User: The target is a HIT family hydrolase from Cyanobacteriota: MELKQPIYRGGNQFIAKPNEVKTDPKTDFVKPTNGISVHLDPNKVRRFGGAYKIIYLPDTLKIIQRGRDLQHYEIVPRAANLLTFRQFNEELRKIQVIEEE

The starting antibody Fv, numbered sequentially along each chain, is: VH: QVQLQESGPGLVKPSQTLSLTCSFSGFSLTDDTFAVGWIRQPSGKGLEWLAYINWEDVKNYNPSLKSRLTISKDTSKNQVSLKITSVTAADTAVYFCARVYFLSFDYWGQGTLVTVSS VL: DIQMTQSTSSLSASVGDRVTITCRASQRISKNLAWYQQKPGKAVKLLIYYASRLESGVPSRFSGSGSGTDYTLTISSLQQEDFATYFCQQSRDTPWTFGQGTKLEIK

A model of the two together, with the target as the first chain:
């Protein structure tokens, strides 16, 4: 997936906690509406253990804008009914980054 | 192909409400990363951002006009609407809608002229 | 609010010229800047995003540069179809704001 501009995770840990996602209780599929946070401004996330620029994102994932902060984005499954919570975390671990100083 | 088109009343009397509709194709505001914004341009003047609405119905307004602006969407019809209450001659402008992607307006409509006159 | 200033409102040039249009922000915007082209009767066109990245389908004679508060749009060899008005826009903070525009005219 080609990113239009740099985007950063706070800390080098790409793991979703249960409270960061919404799942269908019947199927355990993660809804493509909530995921793990990333931000366009590395200074907004550096306090969480460093700013890590995403350089590779699996095609099973996408980045969506959420909330009132227009620079706040979240990594979510590319589609509904695609990834269970476990599978979502497996795809998150494939993300490649470099630390932004 | 991404296309957006504005429609509006052409002429509005002072103190009335201006209603605009943006109809678009080639993308959707369902679970997508896109949003739609409104921009206006008075004759011979610069561009002024008015409002933004995203896929989850989160709205952002230019604070200078916020009390008079309402943005809404109908995702099933691929439409976004803007209302401006209590219009004056200062609201005479060409009104554009545009798709927002990663903080840029990557596709624009051709604009619709709205004149506020008695 | 972040003010965007395009100090030149009008610029005359000939086909084949190298043209540079400038834009200054009232505070640092961290490359959150786009350039647009406006022609009468046509939809506004995005040229450059993130200060220097070329939008798909835009001719390579267009380029952008800058950081901090000072940004430029360059047309390396002006073509007949490039006579238009050019706007910069910052996306660092809301309200998103535009420069006043620079009209590029035939000399």
């Amino acid at each position: 997936m080609e990113l239009k501009q740099p985007i950063y995770r706070g800390g080098n840990q790409f793991i979703a906690k249960p409270n960061e996602v919404k799942t269908d209780p019947k199927t355990d599929f993660v809804k493509p509406t909530n995921g793990i946070s990333v931000h366009l401004d590395p200074n907004k996330v550096r306090r969480f253990g460093g700013a890590y620029k995403i350089i590779y994102l699996p095609d099973t994932l996408k980045i969506i804008q959420r909330g009132r902060d227009l620079q706040h984005y979240e990594i979510v499954p590319r589609a509904a009914n695609l990834l269970t919570f476990r599978q979502f975390n497996e795809e998150l671990r494939k993300i490649q980054v470099i630390e932004e100083e | 192909q991404v296309q957006l088109q504005e429609s509006g009343p052409g002429l509005v009397k002072p103190s009335q409400t201006l209603s605009l509709t943006c109809s678009f194709s080639g993308f959707s505001l369902t679970d997508d990363t896109f949003a739609v914004g409104w921009i206006r341009q008075p004759s011979g003047k610069g561009l002024e951002w008015l409002a933004y609405i995203n896929w989850e119905d989160v709205k952002n307004y230019n604070p200078s006009l916020k009390s008079r602006l309402t943005i809404s969407k109908d995702t099933s019809k691929n439409q976004v609407s803007l209302k401006i209450t209590s219009v004056t001659a200062a609201d005479t402008a060409v009104y554009f809608c545009a798709r927002v992607y990663f903080l840029s307006f990557d596709y624009w409509g051709q604009g619709t002229l709205v004149t506020v006159s008695s | 609010d972040i003010q965007m200033t395009q100090s030149t409102s009008s610029l005359s040039a000939s086909v084949g010229d190298r043209v540079t249009i400038t834009c200054r922000a009232s505070q640092r915007i961290s490359k959150n800047l786009a350039w647009y082209q406006q022609k009468p009767g046509k939809a506004v066109k995005l040229l450059i995003y993130y200060a220097s990245r070329l939008e798909s389908g835009v001719p390579s004679r267009f380029s952008g540069s800058g950081s901090g508060t000072d940004y430029t749009l360059t047309i390396s060899s002006l073509q007949q179809e490039d006579f238009a008005t050019y706007f910069c826009q910052q996306s660092r903070d809301t309200p998103w704001t535009f420069g006043q525009g620079t009209k590029l005219e035939i000399k």

Advisor: All structures and binding changes here are computed predictions, not experimental observations.

User: The first candidate changes heavy valine 58 to threonine. In CDR-H2, Val58 rests against target Gly67 and Arg68. What happens?

Advisor: The prediction is essentially unchanged, so valine stays. Threonine touches the same two residues, probably because it has nearly the same branched shape.

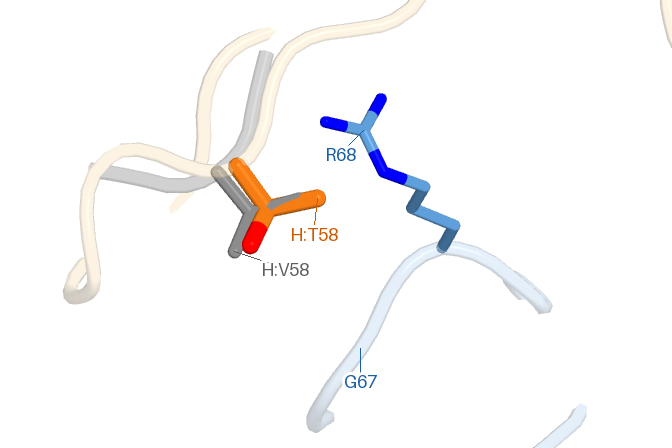
Heavy valine 58 to threonine beside target Gly67 and Arg68, with the old side chain gray, the new one orange and target residues blue. Dashes in these pictures mark polar contacts in a single prediction; the discussion ignores those that don't recur across predictions.

User: What about heavy tyrosine 52 to arginine? This CDR-H2 tyrosine hydrogen-bonds to target Gln65 and lies against target Leu70.

Advisor: It brings a large predicted gain and becomes the parent sequence for further mutations. Arginine keeps both contacts, while heavy Asn60 gains a hydrogen bond to the target's Arg68 backbone. Light Thr94 now meets target Leu70, and heavy Leu103 leaves it. Replacing a rigid ring may let the neighbors settle better.

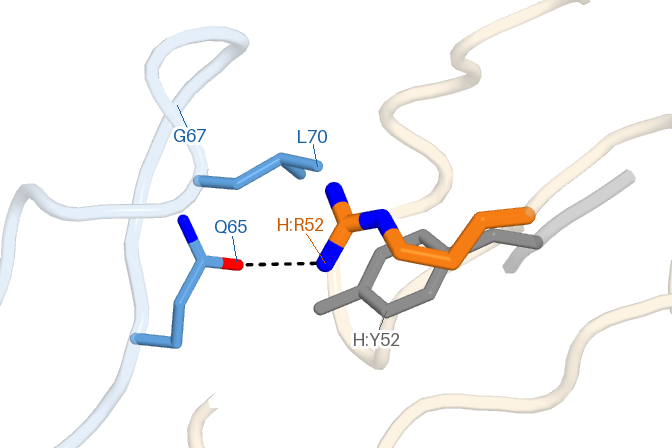
Heavy tyrosine 52 to arginine, with target Gln65, Gly67 and Leu70.

User: Besides that backbone bond, heavy Asn60 touches target Leu70. How does heavy asparagine 60 to leucine fare?

Advisor: It comes out behind in the prediction, and asparagine remains. Leucine contacts target Arg68 and Leu70, but its hydrocarbon side chain cannot form the hydrogen bond, which likely accounts for the loss.

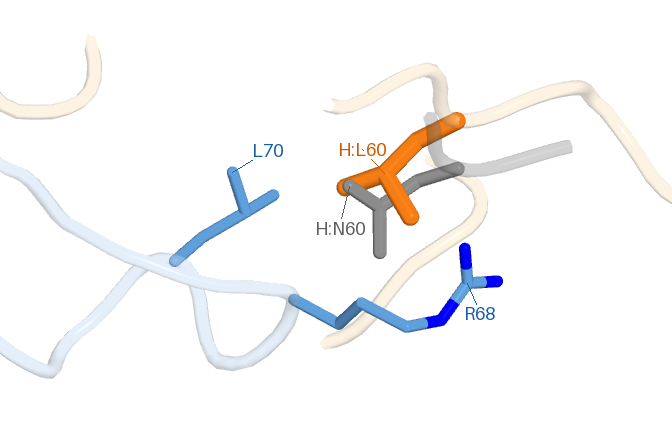
Heavy asparagine 60 to leucine, near target Arg68 and Leu70.

User: And heavy arginine 52 to isoleucine, where arginine contacts target Gln65 and Leu70?

Advisor: The two are about level in the prediction, so arginine is retained. Isoleucine touches target Leu70 without bonding to Gln65. That suggests the earlier gain depends on neither this bond nor a positive charge.

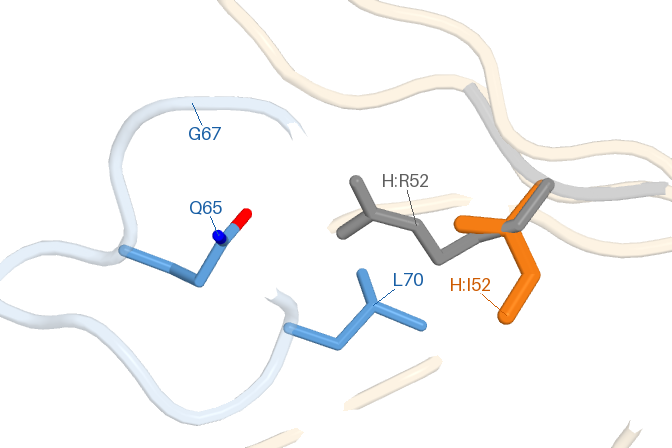
Heavy arginine 52 to isoleucine, with target Gln65, Gly67 and Leu70.

User: In CDR-L2, light Tyr50 lies against target Gln5 and Pro6. What does light tyrosine 50 to phenylalanine do?

Advisor: Predicted binding holds steady, and the parent sequence stands. The ring keeps both contacts, so the hydroxyl appears dispensable.

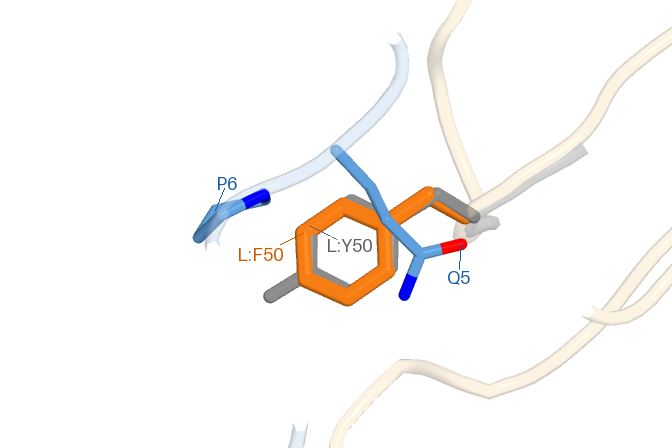
Light tyrosine 50 to phenylalanine, beside target Gln5 and Pro6.

User: Next is light arginine 92 to glutamine, in CDR-L3. The arginine forms a salt bridge with target Asp41.

Advisor: This candidate comes out ahead in the prediction and is carried forward. The salt bridge goes, but the backbone of light Gln92 hydrogen-bonds to target Gln71, and light Asn32 gains a bond to target Gln5. A shorter, neutral polar side chain may help these loops sit more favorably.

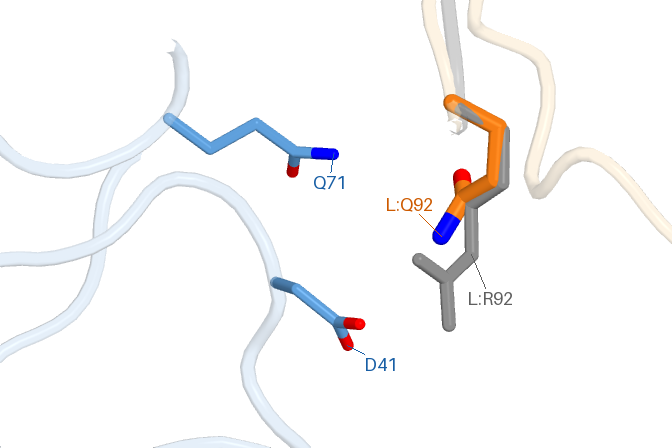
Light arginine 92 to glutamine, with target Asp41 and Gln71.

User: With that bond to target Gln71 coming from the backbone, what about light glutamine 92 to leucine?

Advisor: The result is a predicted loss, so glutamine stays. Leucine only grazes target Gln71, and both newly gained hydrogen bonds disappear. The side chain seems to influence where the backbone sits.

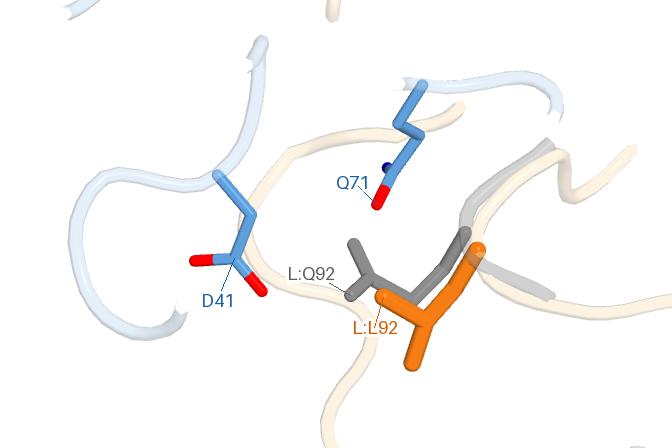
Light glutamine 92 to leucine, near target Asp41 and Gln71.

User: Heavy Leu103 in CDR-H3 nestles against target Gln5, Leu40 and Gln71. How does heavy leucine 103 to valine compare?

Advisor: Valine comes out behind in the prediction and is dropped. Of those partners it keeps only Leu40, and light Gln92 loses its bond to target Gln71. Valine is probably too short to span this patch.

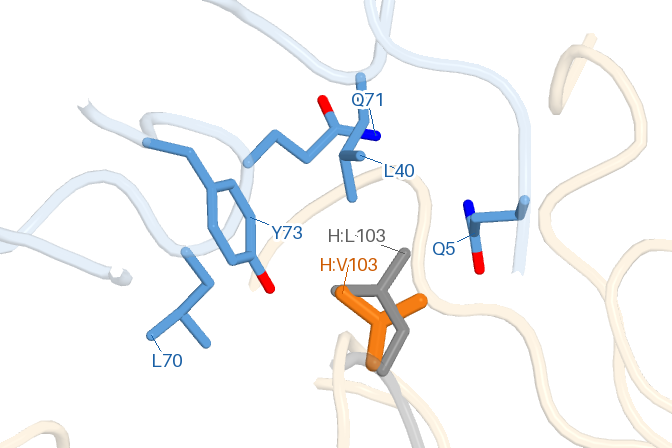
Heavy leucine 103 to valine, among target Gln5, Leu40, Leu70, Gln71 and Tyr73.

User: What of heavy arginine 52 to histidine? Arginine still bonds to target Gln65 and touches Leu70.

Advisor: Histidine gives a predicted loss, leaving arginine in place. It keeps the target Leu70 contact but not the Gln65 bond, and heavy Asn60 loses its bond to target Arg68. Since isoleucine is tolerated and tyrosine also trails arginine, a ring may fit poorly here.

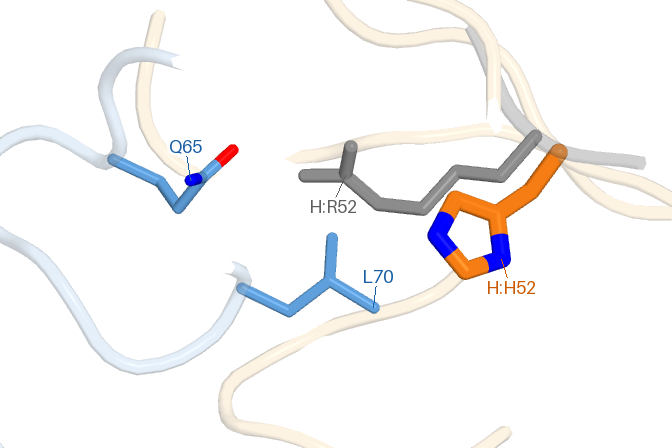
Heavy arginine 52 to histidine, with target Gln65 and Leu70.

User: Consider heavy glutamate 56 to tryptophan. This CDR-H2 glutamate lies along target Arg66, forms a salt bridge with it and hydrogen-bonds to the target's Gly67 backbone.

Advisor: The predicted loss is large, and glutamate is kept. Tryptophan rests against target Thr33 and Arg66 but makes neither polar interaction. Its broad surface apparently cannot replace the charge pairing and hydrogen bond.

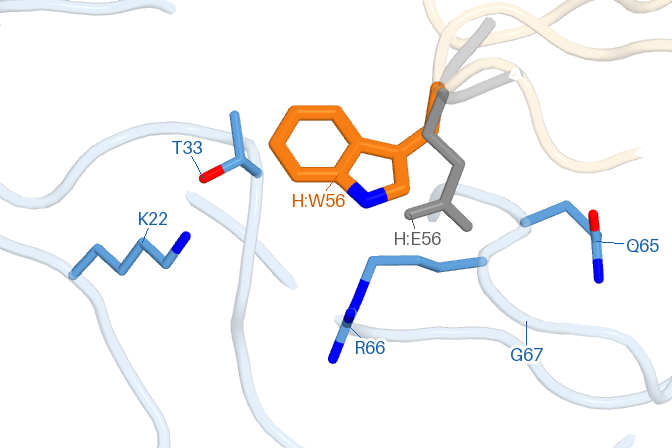
Heavy glutamate 56 to tryptophan, near target Thr33, Arg66 and Gly67.

User: Heavy Asp31 in CDR-H1 has no consistent contact with the target. What follows from heavy aspartate 31 to proline?

Advisor: A predicted gain follows, and proline joins the parent sequence. Its backbone accepts a hydrogen bond from target Lys62. Heavy Thr33 and Phe102 reach target Tyr73, and the heavy Lys59 backbone bonds to target Arg68, although the contacts lost include heavy Asp32's salt bridge to target Lys62. Proline restricts the backbone and may favor a better-fitting loop shape.

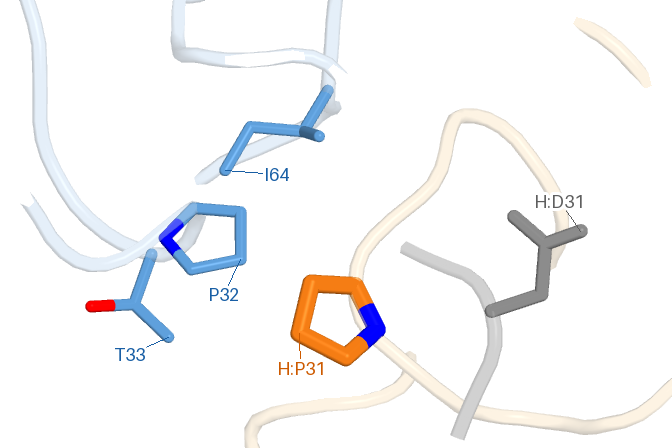
Heavy aspartate 31 to proline, with the old binder laid onto the new pose near target Pro32, Thr33 and Ile64.

User: How about light arginine 53 to lysine? This CDR-L2 arginine hydrogen-bonds to the backbone of target Lys4.

Advisor: The prediction hardly moves, so arginine stays. Lysine merely brushes target Lys4 and Gln5, suggesting that the lost bond contributes little.

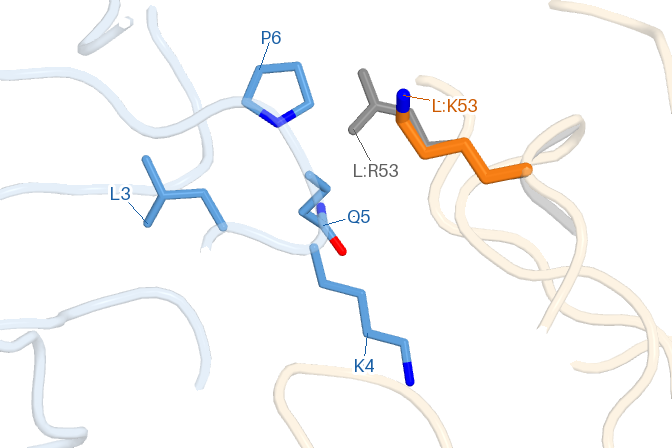
Light arginine 53 to lysine, beside target Leu3, Lys4, Gln5 and Pro6.

User: Heavy Asp32 in CDR-H1 bonds backbone to backbone with target Gln65. Does heavy aspartate 32 to tyrosine matter?

Advisor: There is no clear predicted change, and it is not adopted. The backbone bond persists, and a new contact with target Met1 seems to add little, perhaps because chain ends tend to be mobile.

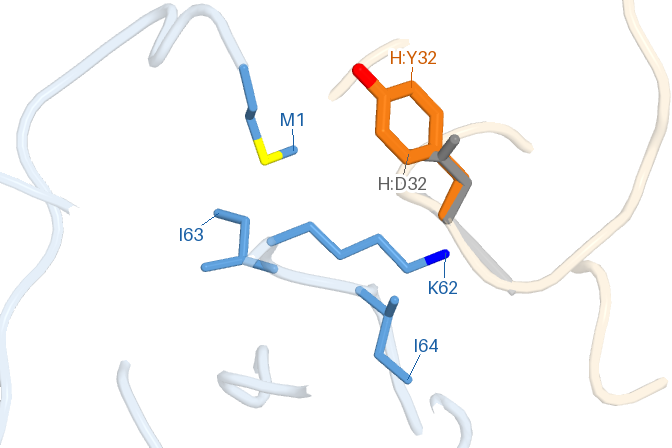
Heavy aspartate 32 to tyrosine, with target Met1, Lys62, Ile63 and Ile64.

User: In CDR-H3, heavy Phe102 touches target Lys4 and Tyr73. What about heavy phenylalanine 102 to tyrosine?

Advisor: It is roughly a tie in the prediction, so phenylalanine remains. Tyrosine keeps both contacts, and its hydroxyl appears to find no useful partner.

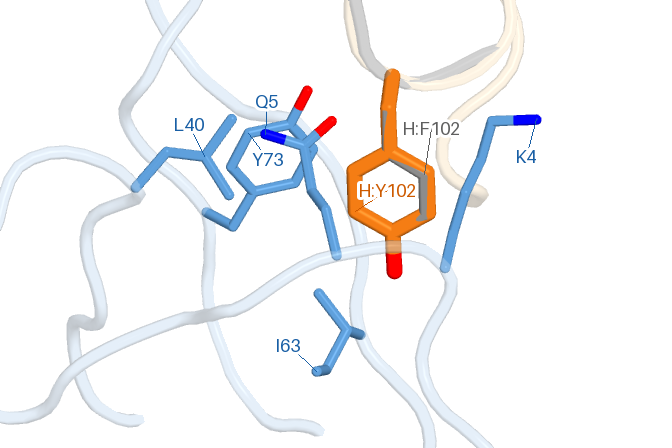
Heavy phenylalanine 102 to tyrosine, among target Lys4, Gln5, Leu40, Ile63 and Tyr73.

User: And heavy phenylalanine 102 to tryptophan, starting from those same two contacts?

Advisor: This also comes out level in the prediction and is set aside. The larger ring additionally reaches target Leu3, Gln5, Ile7 and Leu40, while heavy Leu103 loses touch with target Gln71. The contacts alone do not explain why the wider reach brings no benefit.

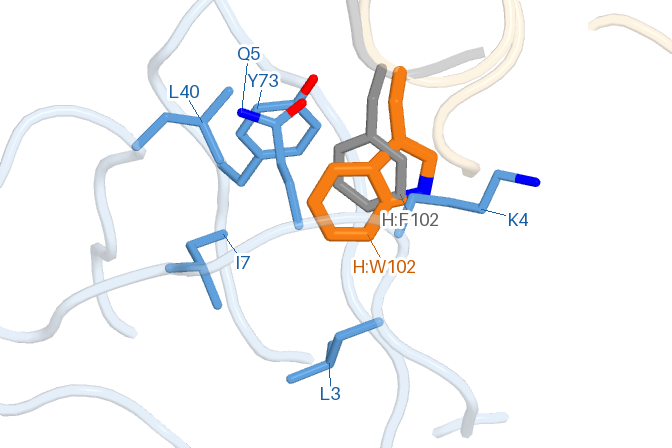
Heavy phenylalanine 102 to tryptophan, among target Leu3, Lys4, Gln5, Ile7, Leu40 and Tyr73.

User: Heavy Leu103 now sits against target Leu40 and Gln71. How does heavy leucine 103 to phenylalanine fare?

Advisor: It comes out far behind in the prediction, so leucine stays. Phenylalanine retains only the target Leu40 contact. Taken with valine, this suggests a site that selects for leucine's shape, with hydrophobicity alone being insufficient.

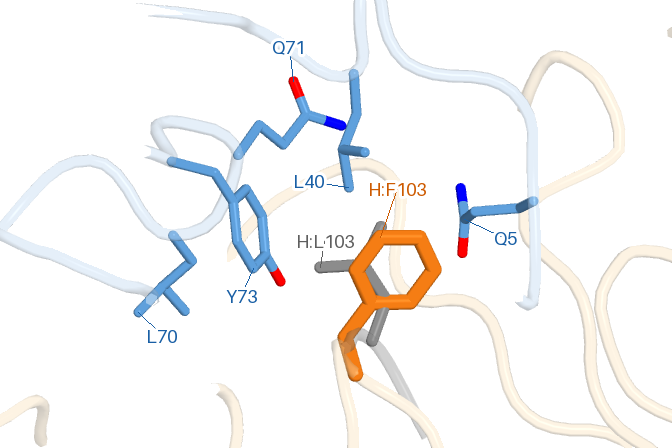
Heavy leucine 103 to phenylalanine, with target Gln5, Leu40, Leu70, Gln71 and Tyr73.

User: What does heavy aspartate 32 to serine do, given the aspartate's backbone bond to target Gln65?

Advisor: Predicted binding is much the same, and aspartate is retained. Serine preserves the bond, as tyrosine does, so this position probably contributes mainly through its backbone.

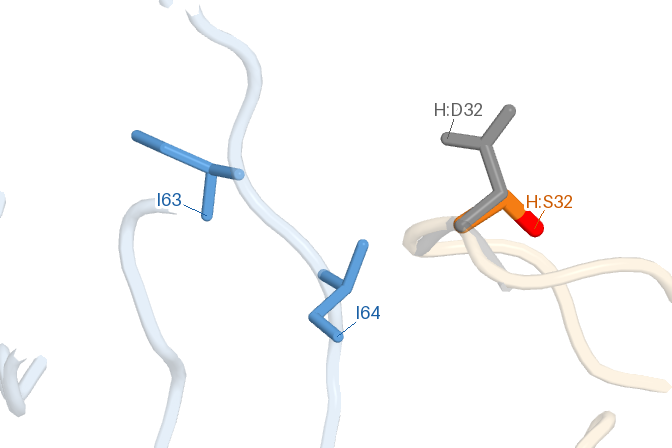
Heavy aspartate 32 to serine, beside target Ile63 and Ile64.

User: In CDR-H2, the backbone of heavy Lys59 hydrogen-bonds to target Arg68. What about heavy lysine 59 to tyrosine?

Advisor: The prediction shows no real difference, and lysine stays. Tyrosine makes only glancing contact with target Arg68, so the lost bond looks minor.

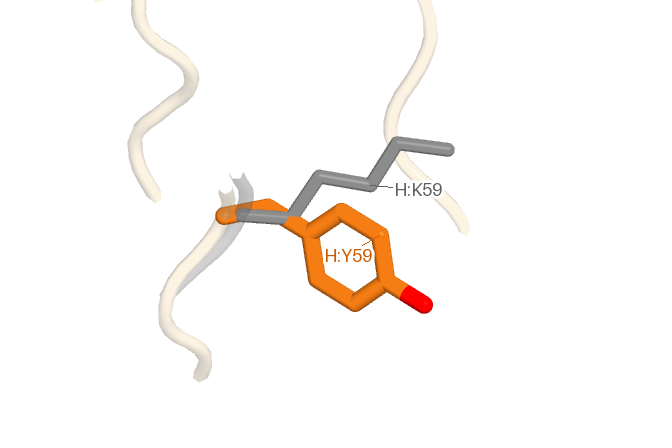
Heavy lysine 59 to tyrosine, with no target residue near enough to be drawn.

User: Which design is best overall?

Advisor: It combines heavy tyrosine 52 to arginine, light arginine 92 to glutamine and heavy aspartate 31 to proline. It comes out far ahead of the start in the prediction, with a confidently modelled interface.

Its sequence is: VH: QVQLQESGPGLVKPSQTLSLTCSFSGFSLTPDTFAVGWIRQPSGKGLEWLARINWEDVKNYNPSLKSRLTISKDTSKNQVSLKITSVTAADTAVYFCARVYFLSFDYWGQGTLVTVSS VL: DIQMTQSTSSLSASVGDRVTITCRASQRISKNLAWYQQKPGKAVKLLIYYASRLESGVPSRFSGSGSGTDYTLTISSLQQEDFATYFCQQSQDTPWTFGQGTKLEIK

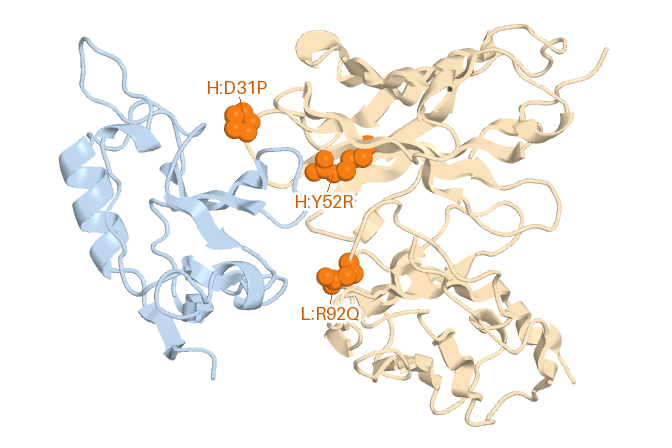
The final complex, with the target pale blue, the binder pale orange and side chains that differ from the start as orange spheres.

User: What does this target want from a binder?

Advisor: The predictions favor a CDR-H2 that follows target Gln65 through Leu70, with acidic heavy Glu56 facing target Arg66, hydrogen-bonding heavy Asn60, and a ring-free arginine or isoleucine at heavy 52. They also favor leucine at heavy 103 against target Leu40 and Gln71, neutral polar glutamine at light 92, and proline at heavy 31.

Near target Lys4 to Pro6, heavy 102 and light 50 accept each aromatic residue tried. Heavy 32, 58 and 59 and light 53 also tolerate their substitutions. Heavy Trp55 and the salt bridge from light Glu55 to target Lys4 belong to the modelled interface, but their importance is untested.

The predictions argue against tyrosine or histidine at heavy 52, a shorter or bulkier residue at heavy 103, and hydrophobic replacements for the polar side chains at heavy 56, heavy 60 and light 92.